# Nanobody mutations at the dynein light chain interface

Target, dynein light chain: MSERKAVIKNADMSEEMQQDSVECATQALEKYNIEKDIAAHIKKEFDKKYNPTWHCIVGRNFGSYVTHETKHFIYFYLGQVAILLFKSG

Starting nanobody, numbered sequentially along the chain: EVQLVESGGGLVQPGGSLRLSCAASGFTFSSYAMSWVRQAPGKGLEWIGRIGSRGFTYYNPSLESLVTISRDNSKNTLYLQMNSLRAEDTATYYCARTNFKIVDNIYYNYMDVWGQGTTVTVSS

Predicted starting complex, target first:
Amino acid sequence: MSERKAVIKNADMSEEMQQDSVECATQALEKYNIEKDIAAHIKKEFDKKYNPTWHCIVGRNFGSYVTHETKHFIYFYLGQVAILLFKSG
Amino acid sequence: EVQLVESGGGLVQPGGSLRLSCAASGFTFSSYAMSWVRQAPGKGLEWIGRIGSRGFTYYNPSLESLVTISRDNSKNTLYLQMNSLRAEDTATYYCARTNFKIVDNIYYNYMDVWGQGTTVTVSS
Repeated sequence: MSERKAVIKNADMSEEMQQDSVECATQALEKYNIEKDIAAHIKKEFDKKYNPTWHCIVGRNFGSYVTHETKHFIYFYLGQVAILLFKSG
Repeated sequence: EVQLVESGGGLVQPGGSLRLSCAASGFTFSSYAMSWVRQAPGKGLEWIGRIGSRGFTYYNPSLESLVTISRDNSKNTLYLQMNSLRAEDTATYYCARTNFKIVDNIYYNYMDVWGQGTTVTVSS
């Protein structure tokens, strides 16, 4: 029944945006197989819906250190895939 | 008094198309994800898909090519477009309000309010 388990690792983001992040990533994983295409889809959708400028990193094992706008950051797993999404700029 | 009312069901020939509607009232429709679920006679529930408050869609992979979920937040209405219908698509179709919670960092979604359903019969 449940497809992929979403685990929120770190969030500074409204509940509505968190829901949109998980839903957008879920759709992207259904549509694309390549991590950069998944990231591009999520970033483009968020630029449209929440204004530029968003950044997205998708992978399985990566480190990150970023500066983001307050209330515009989420890091979560969707299954085995890690997704970092934040607004800076 | 949260209410969901499905409509648009009926008899359709194989290969035909049908658009179902779900009218929502008693809550802020634009703030919730919504789902479609169906139940064929004598069978269990089969999840069709979900649409987020901002319009992101997620489908049951086995049905993705046959259905399209959309919403019109200005009309408080959820839609299900079905194409190339077959006898196995005969079912009662339900819309459901989808909610979420985060418990121990795990995101869960669940359907907390259901409509009464609309019946689609695919038969010649």

All structures and binding changes described here were predicted by a computational model, and none was measured.

## The target's acidic helix and nearby strand

The first trial made the mutation R50K in CDR2, where the arginine lay against target E23 and formed a salt bridge with it. Relative to the starting design, R50K was predicted to be neutral for binding. Lysine kept both interactions, which suggested that either positive side chain served in this setting. R50 was retained.

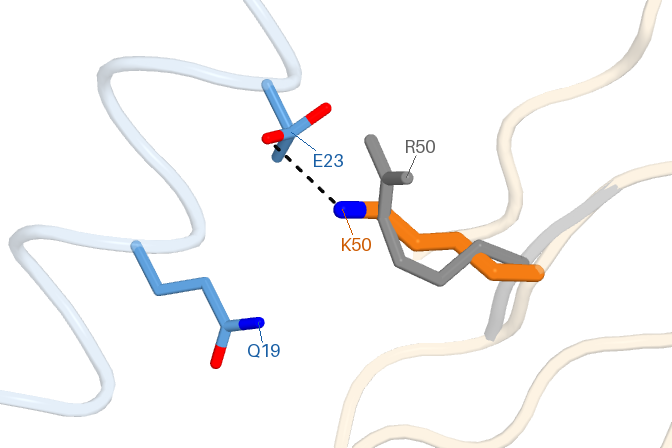
R50K with the old binder laid onto the new pose, showing the old side chain in gray, the new one in orange and target Q19 and E23 in blue. Dashes in these pictures mark polar contacts in a single prediction; the text goes by what most predictions agree on, which may be fewer bonds.

I106R replaced a CDR3 isoleucine that rested against target K5. The variant was expected to bind more weakly than the starting design. It could not be placed reliably on the target, so its contacts were unknown, although a positive charge beside K5 may have been unfavorable. I106 stayed.

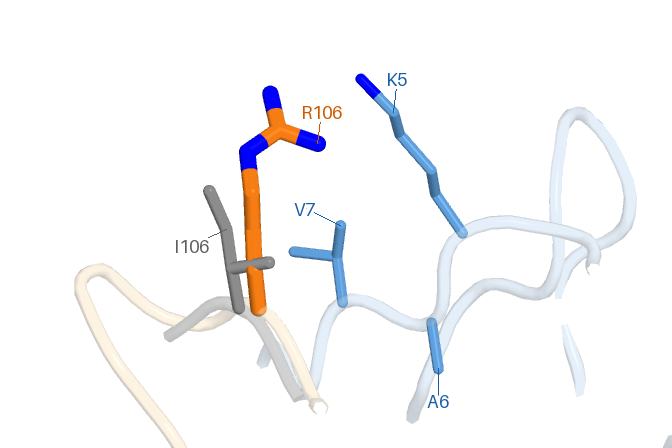
I106R beside target K5, A6 and V7.

The next trial was S53I+N105Q. In CDR2, S53 only grazed target E16 and D20, while N105 in CDR3 shared a backbone-to-backbone hydrogen bond with target I8. In the model, the pair did not appreciably alter the association. I53 made contact with E16, and Q105 kept the backbone pairing while adding a hydrogen bond to the I8 backbone. These extra contacts brought no evident net benefit, and neither mutation was kept.

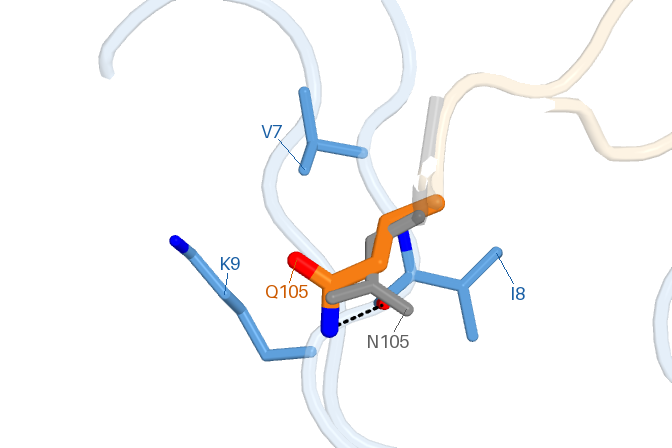
N105Q beside target V7, I8 and K9.

F100V changed a CDR3 phenylalanine that lay against E15 and Q19 of the target helix. The mutation was predicted to be detrimental to binding relative to the starting design. No dependable binding arrangement emerged. A short, branched valine plausibly could not cover the surface that the ring had covered, and F100 remained.

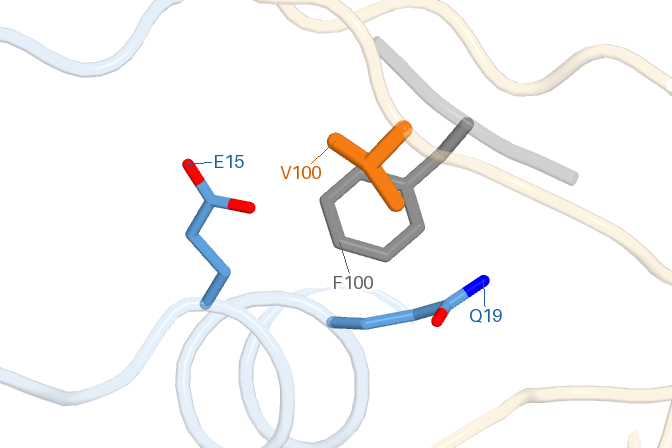
F100V beside target E15 and Q19.

R54H altered a CDR2 arginine that formed a salt bridge with target E16, leaned on D20, K49 and Y50, and hydrogen-bonded to K49 through the backbone. The variant's expected binding was on par with the starting design. Histidine touched D20 and K49 and hydrogen-bonded to D20, while binder F56 lost its contact with target F46. The new hydrogen bond may have offset the lost interactions. The starting design remained the best design so far.

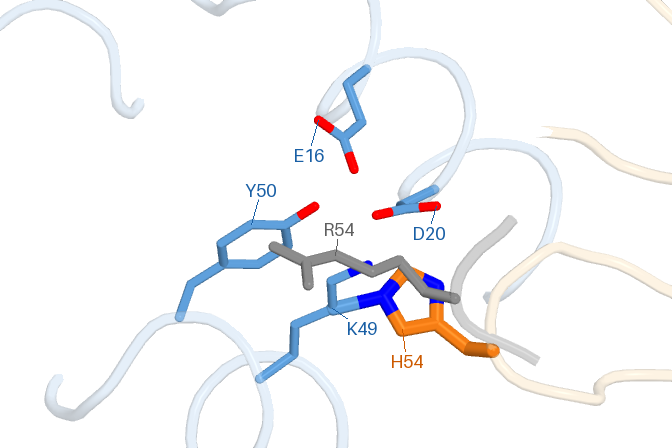
R54H among target E16, D20, K49 and Y50.

## Along the target helix from E30 to E15

Y58A removed a CDR2 ring that sat against target T26 and E30. Relative to the best design so far, it greatly strengthened the modelled association. Alanine only skimmed target E3, T26 and E30, so its own contacts did not explain the gain. One possibility was that the bulky tyrosine had kept the rest of the binder from settling against the target. Y58A was carried forward.

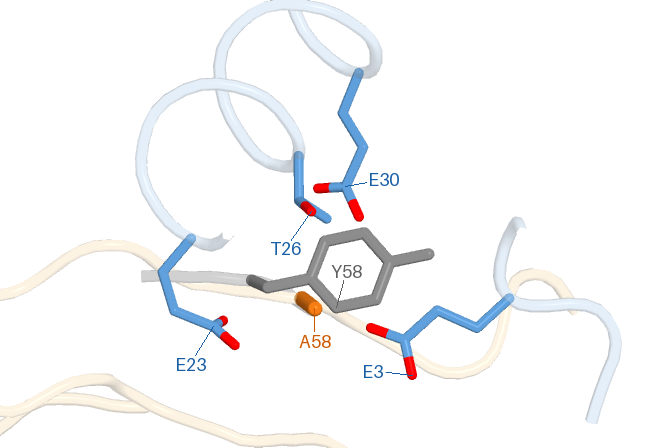
Y58A near target E3, E23, T26 and E30.

T57H+I102Y changed CDR2 and CDR3 together. Binder T57 had marginal contact with target Q27 and E30, and binder I102 nestled against target I8. The pair was predicted to be strongly detrimental relative to the Y58A design. The complex could not be modelled with confidence. Either larger ring might have crowded the interface, but the trial did not separate their effects, and both were dropped.

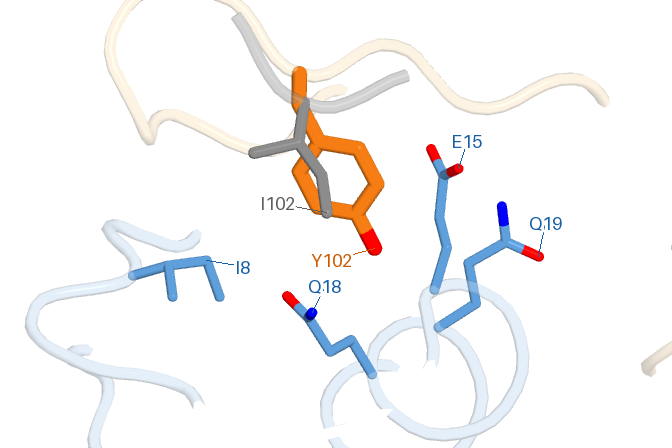
I102Y near target I8, E15, Q18 and Q19.

F100W enlarged the binder ring that covered target E15 and Q19. The variant was expected to bind about as well as the best design so far. Tryptophan preserved those contacts and added a hydrogen bond to Q19, while binder P61 came against target M1. The site appeared to accept a larger aromatic group without rewarding it, and F100 stayed.

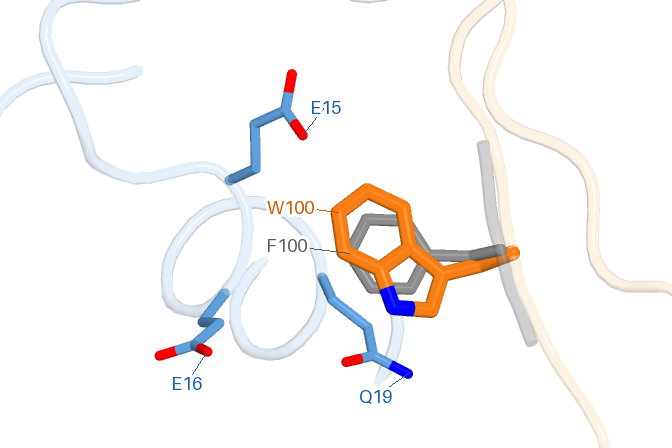
F100W beside target E15 and Q19.

## Around target E3, D20 and E23

R54H+N109R was made on the Y58A design. There, binder R54 formed salt bridges with target E16 and D20 and touched D20 and K49, while N109 in CDR3 hydrogen-bonded to target E23. Together the mutations strengthened the predicted association. H54 lay against E16, D20 and K49 and hydrogen-bonded to each. R109 formed salt bridges with target E3 and E23 and a hydrogen bond with T26.

A positive charge between these glutamates was a plausible source of the gain, since R54H alone had been neutral. That earlier trial still had Y58, however, and N109R was never tried alone, so the credit belonged to the pair. Both mutations were carried forward.

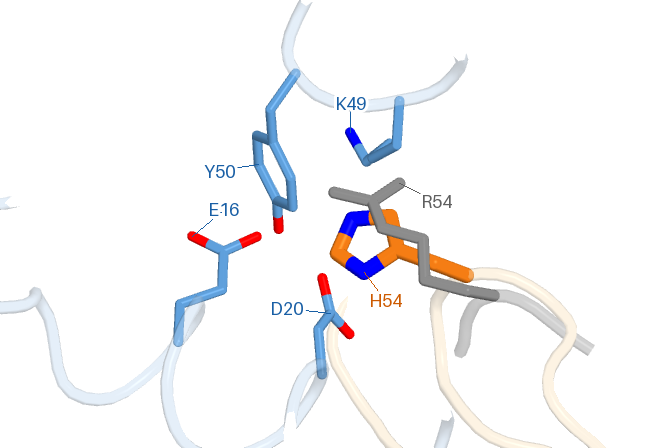
R54H with target E16, D20, K49 and Y50.

R50K was then tried on Y58A+R54H+N109R, where binder R50 formed salt bridges with target E3 as well as E23. The mutation was predicted to be highly detrimental to binding. Lysine scarcely reached E23, and other contacts disappeared: binder W47 with target E3, binder H54 with target E16, and binder F56 with target D20. Arginine's broad guanidinium group probably spanned the glutamates in a way that lysine could not. This would explain why the same swap was harmless when E23 was the only partner. R50 was kept.

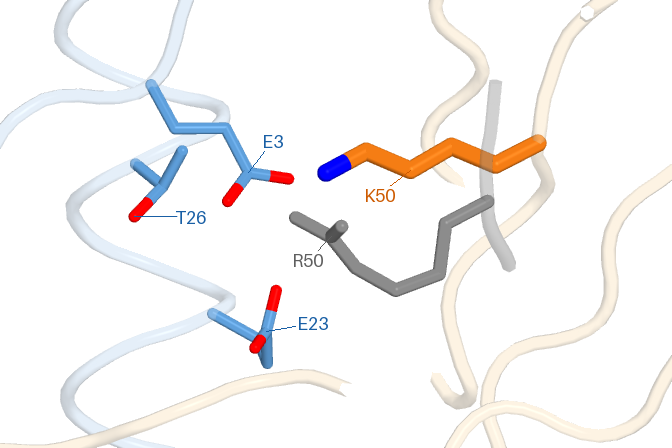
R50K near target E3, E23 and T26.

F56N replaced a CDR2 ring that lay across target D20, E23, C24, Q27 and E45. The variant was expected to bind less tightly than the best design so far. Asparagine only brushed E23 and Q27, and binder H54 lost its close contact with target E16 and D20, along with its hydrogen bond to D20. The ring likely both filled this surface and steadied the surrounding loop. F56 was retained.

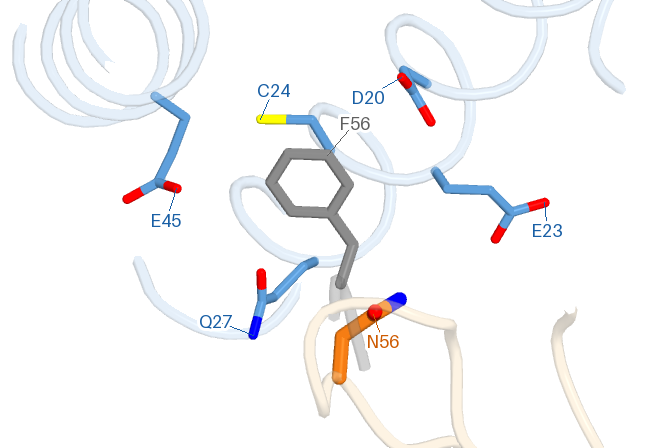
F56N among target D20, E23, C24, Q27 and E45.

A58Y restored the binder's original tyrosine in place of an alanine that hardly met target E3, T26 and E30. The reversal weakened the computed association. Tyrosine regained contact with T26, but binder W47, H54 and F56 lost close contact with target E3, E16 and D20, respectively. This supported the idea that bulk at position 58 bought a local contact at the expense of the wider fit. A58 stayed.

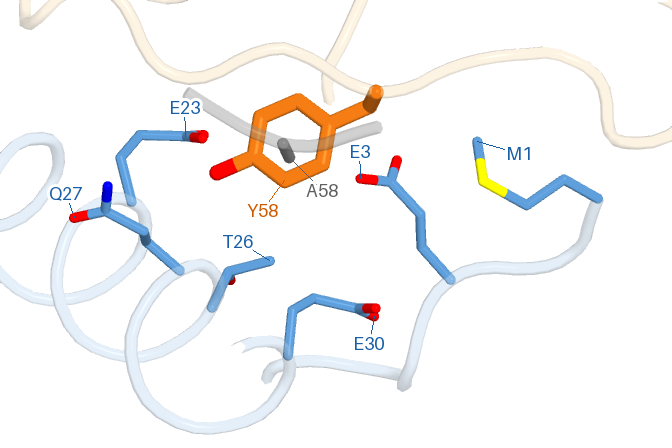
A58Y with target M1, E3, E23, T26, Q27 and E30.

## Target Q19, D20 and the strand at I8

S53T added a methyl group to a CDR2 serine that now had only glancing contact with target Q19. It was predicted to be neutral relative to the best design so far. Threonine made similarly faint contact with target D20 and was presumably too short to engage it. The mutation was not kept.

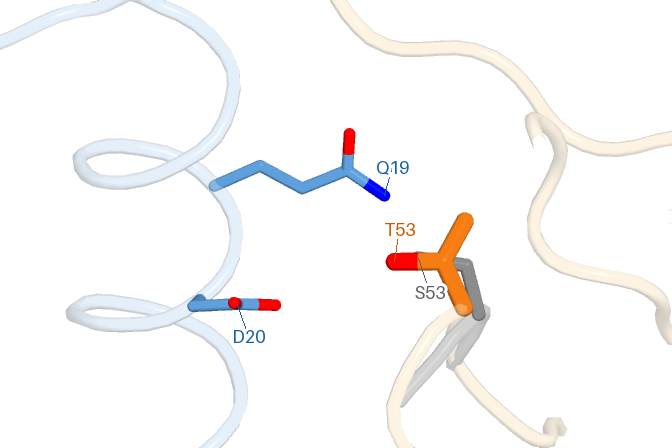
S53T near target Q19 and D20.

N105H changed the binder residue whose backbone paired with that of target I8. The variant's expected binding matched that of the best design so far. Histidine preserved the pairing and added a hydrogen bond to the I8 backbone, as glutamine had. The position seemed to work mainly through its main chain, which all three residues supplied. N105 remained.

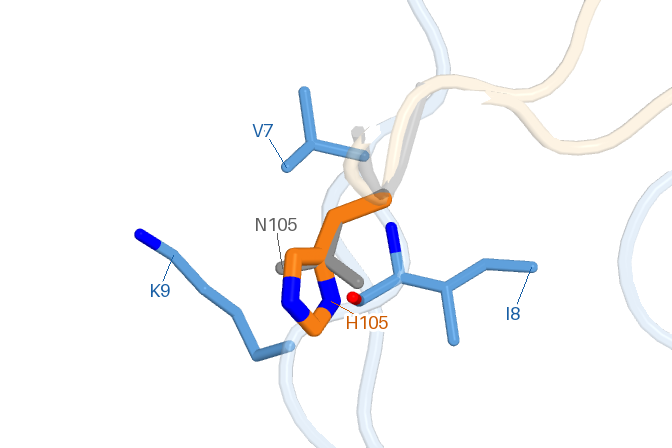
N105H beside target V7, I8 and K9.

F100L put an aliphatic side chain in place of the binder ring over target E15 and Q19. It sharply weakened the predicted association, and the variant had no trustworthy placement on the target. With valine also unfavorable and tryptophan tolerated, the site appeared to need a flat aromatic face, beyond simple hydrophobicity. F100 was retained.

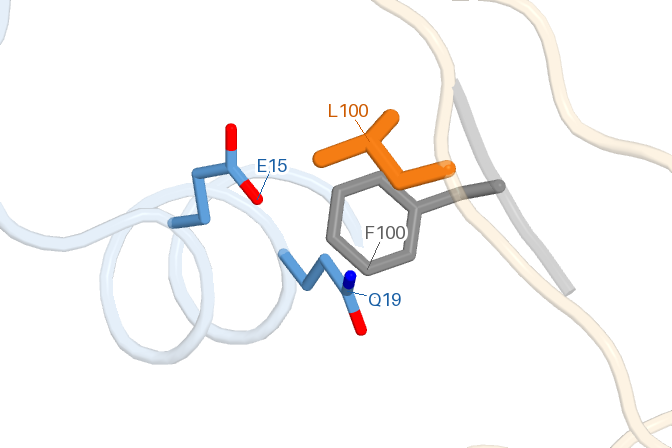
F100L beside target E15 and Q19.

S53R placed a long, positive side chain where the binder's serine had only grazed target Q19. It was predicted to be beneficial relative to the best design so far. Arginine formed a salt bridge with target D20 and a hydrogen bond with target Y50. Binder H54 also gained a hydrogen bond to Y50 while losing its close contact with E16, and binder F56 came against target K49. Reach and charge probably mattered, since neither threonine nor isoleucine (tried with N105Q) had helped here. S53R was carried forward.

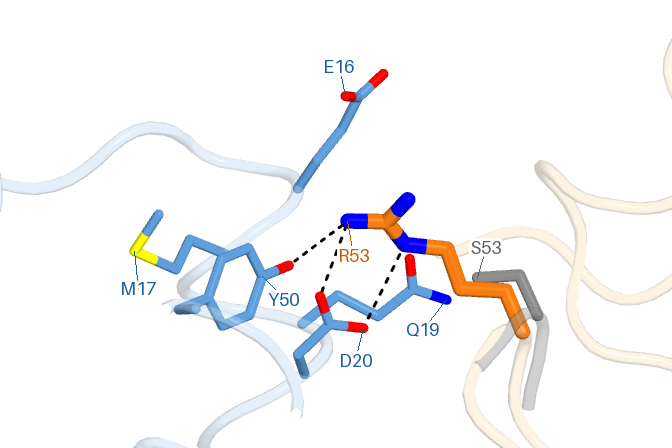
S53R among target E16, M17, Q19, D20 and Y50.

## The whole interface

The best design overall was S53R+R54H+Y58A+N109R. Its interface was modelled with confidence, and its predicted binding was far stronger than that of the starting nanobody.

Final sequence: EVQLVESGGGLVQPGGSLRLSCAASGFTFSSYAMSWVRQAPGKGLEWIGRIGRHGFTAYNPSLESLVTISRDNSKNTLYLQMNSLRAEDTATYYCARTNFKIVDNIYYRYMDVWGQGTTVTVSS

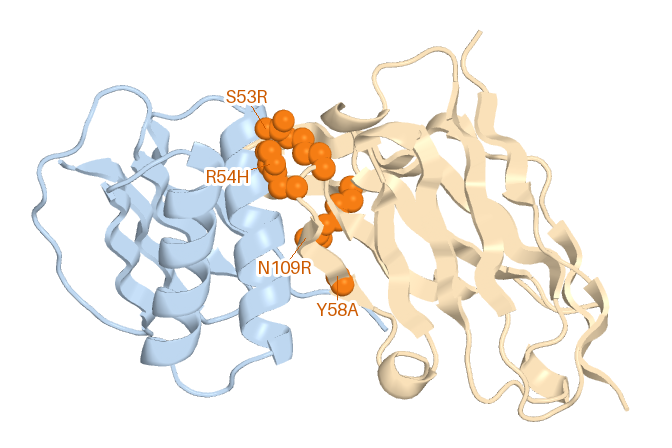
The whole final complex, with the target in pale blue, the binder in pale orange and the side chains that differ from the start as orange spheres.

The predictions favored long, positive side chains facing the target's acidic residues: binder R50 and R109 at target E3 and E23, and binder R53 at target D20. Beside R53, binder H54 hydrogen-bonded to target D20 and Y50, although it had been part of a gain only together with R109. The predictions also favored aromatic rings at binder positions 56 and 100, lying against the target helix, and a small alanine at position 58. Along the target strand, binder N105 and Y107 supplied backbone hydrogen bonds to I8 and A6, while binder I102 and I106 made nonpolar contact with target I8 and K5. Position 105 tolerated other polar side chains.

The binder changes that the predictions disfavored were tyrosine at 58, asparagine at 56, aliphatic residues at 100, arginine at 106 beside target K5, and the T57H+I102Y combination. They also disfavored lysine at 50 once that position bridged target E3 and E23.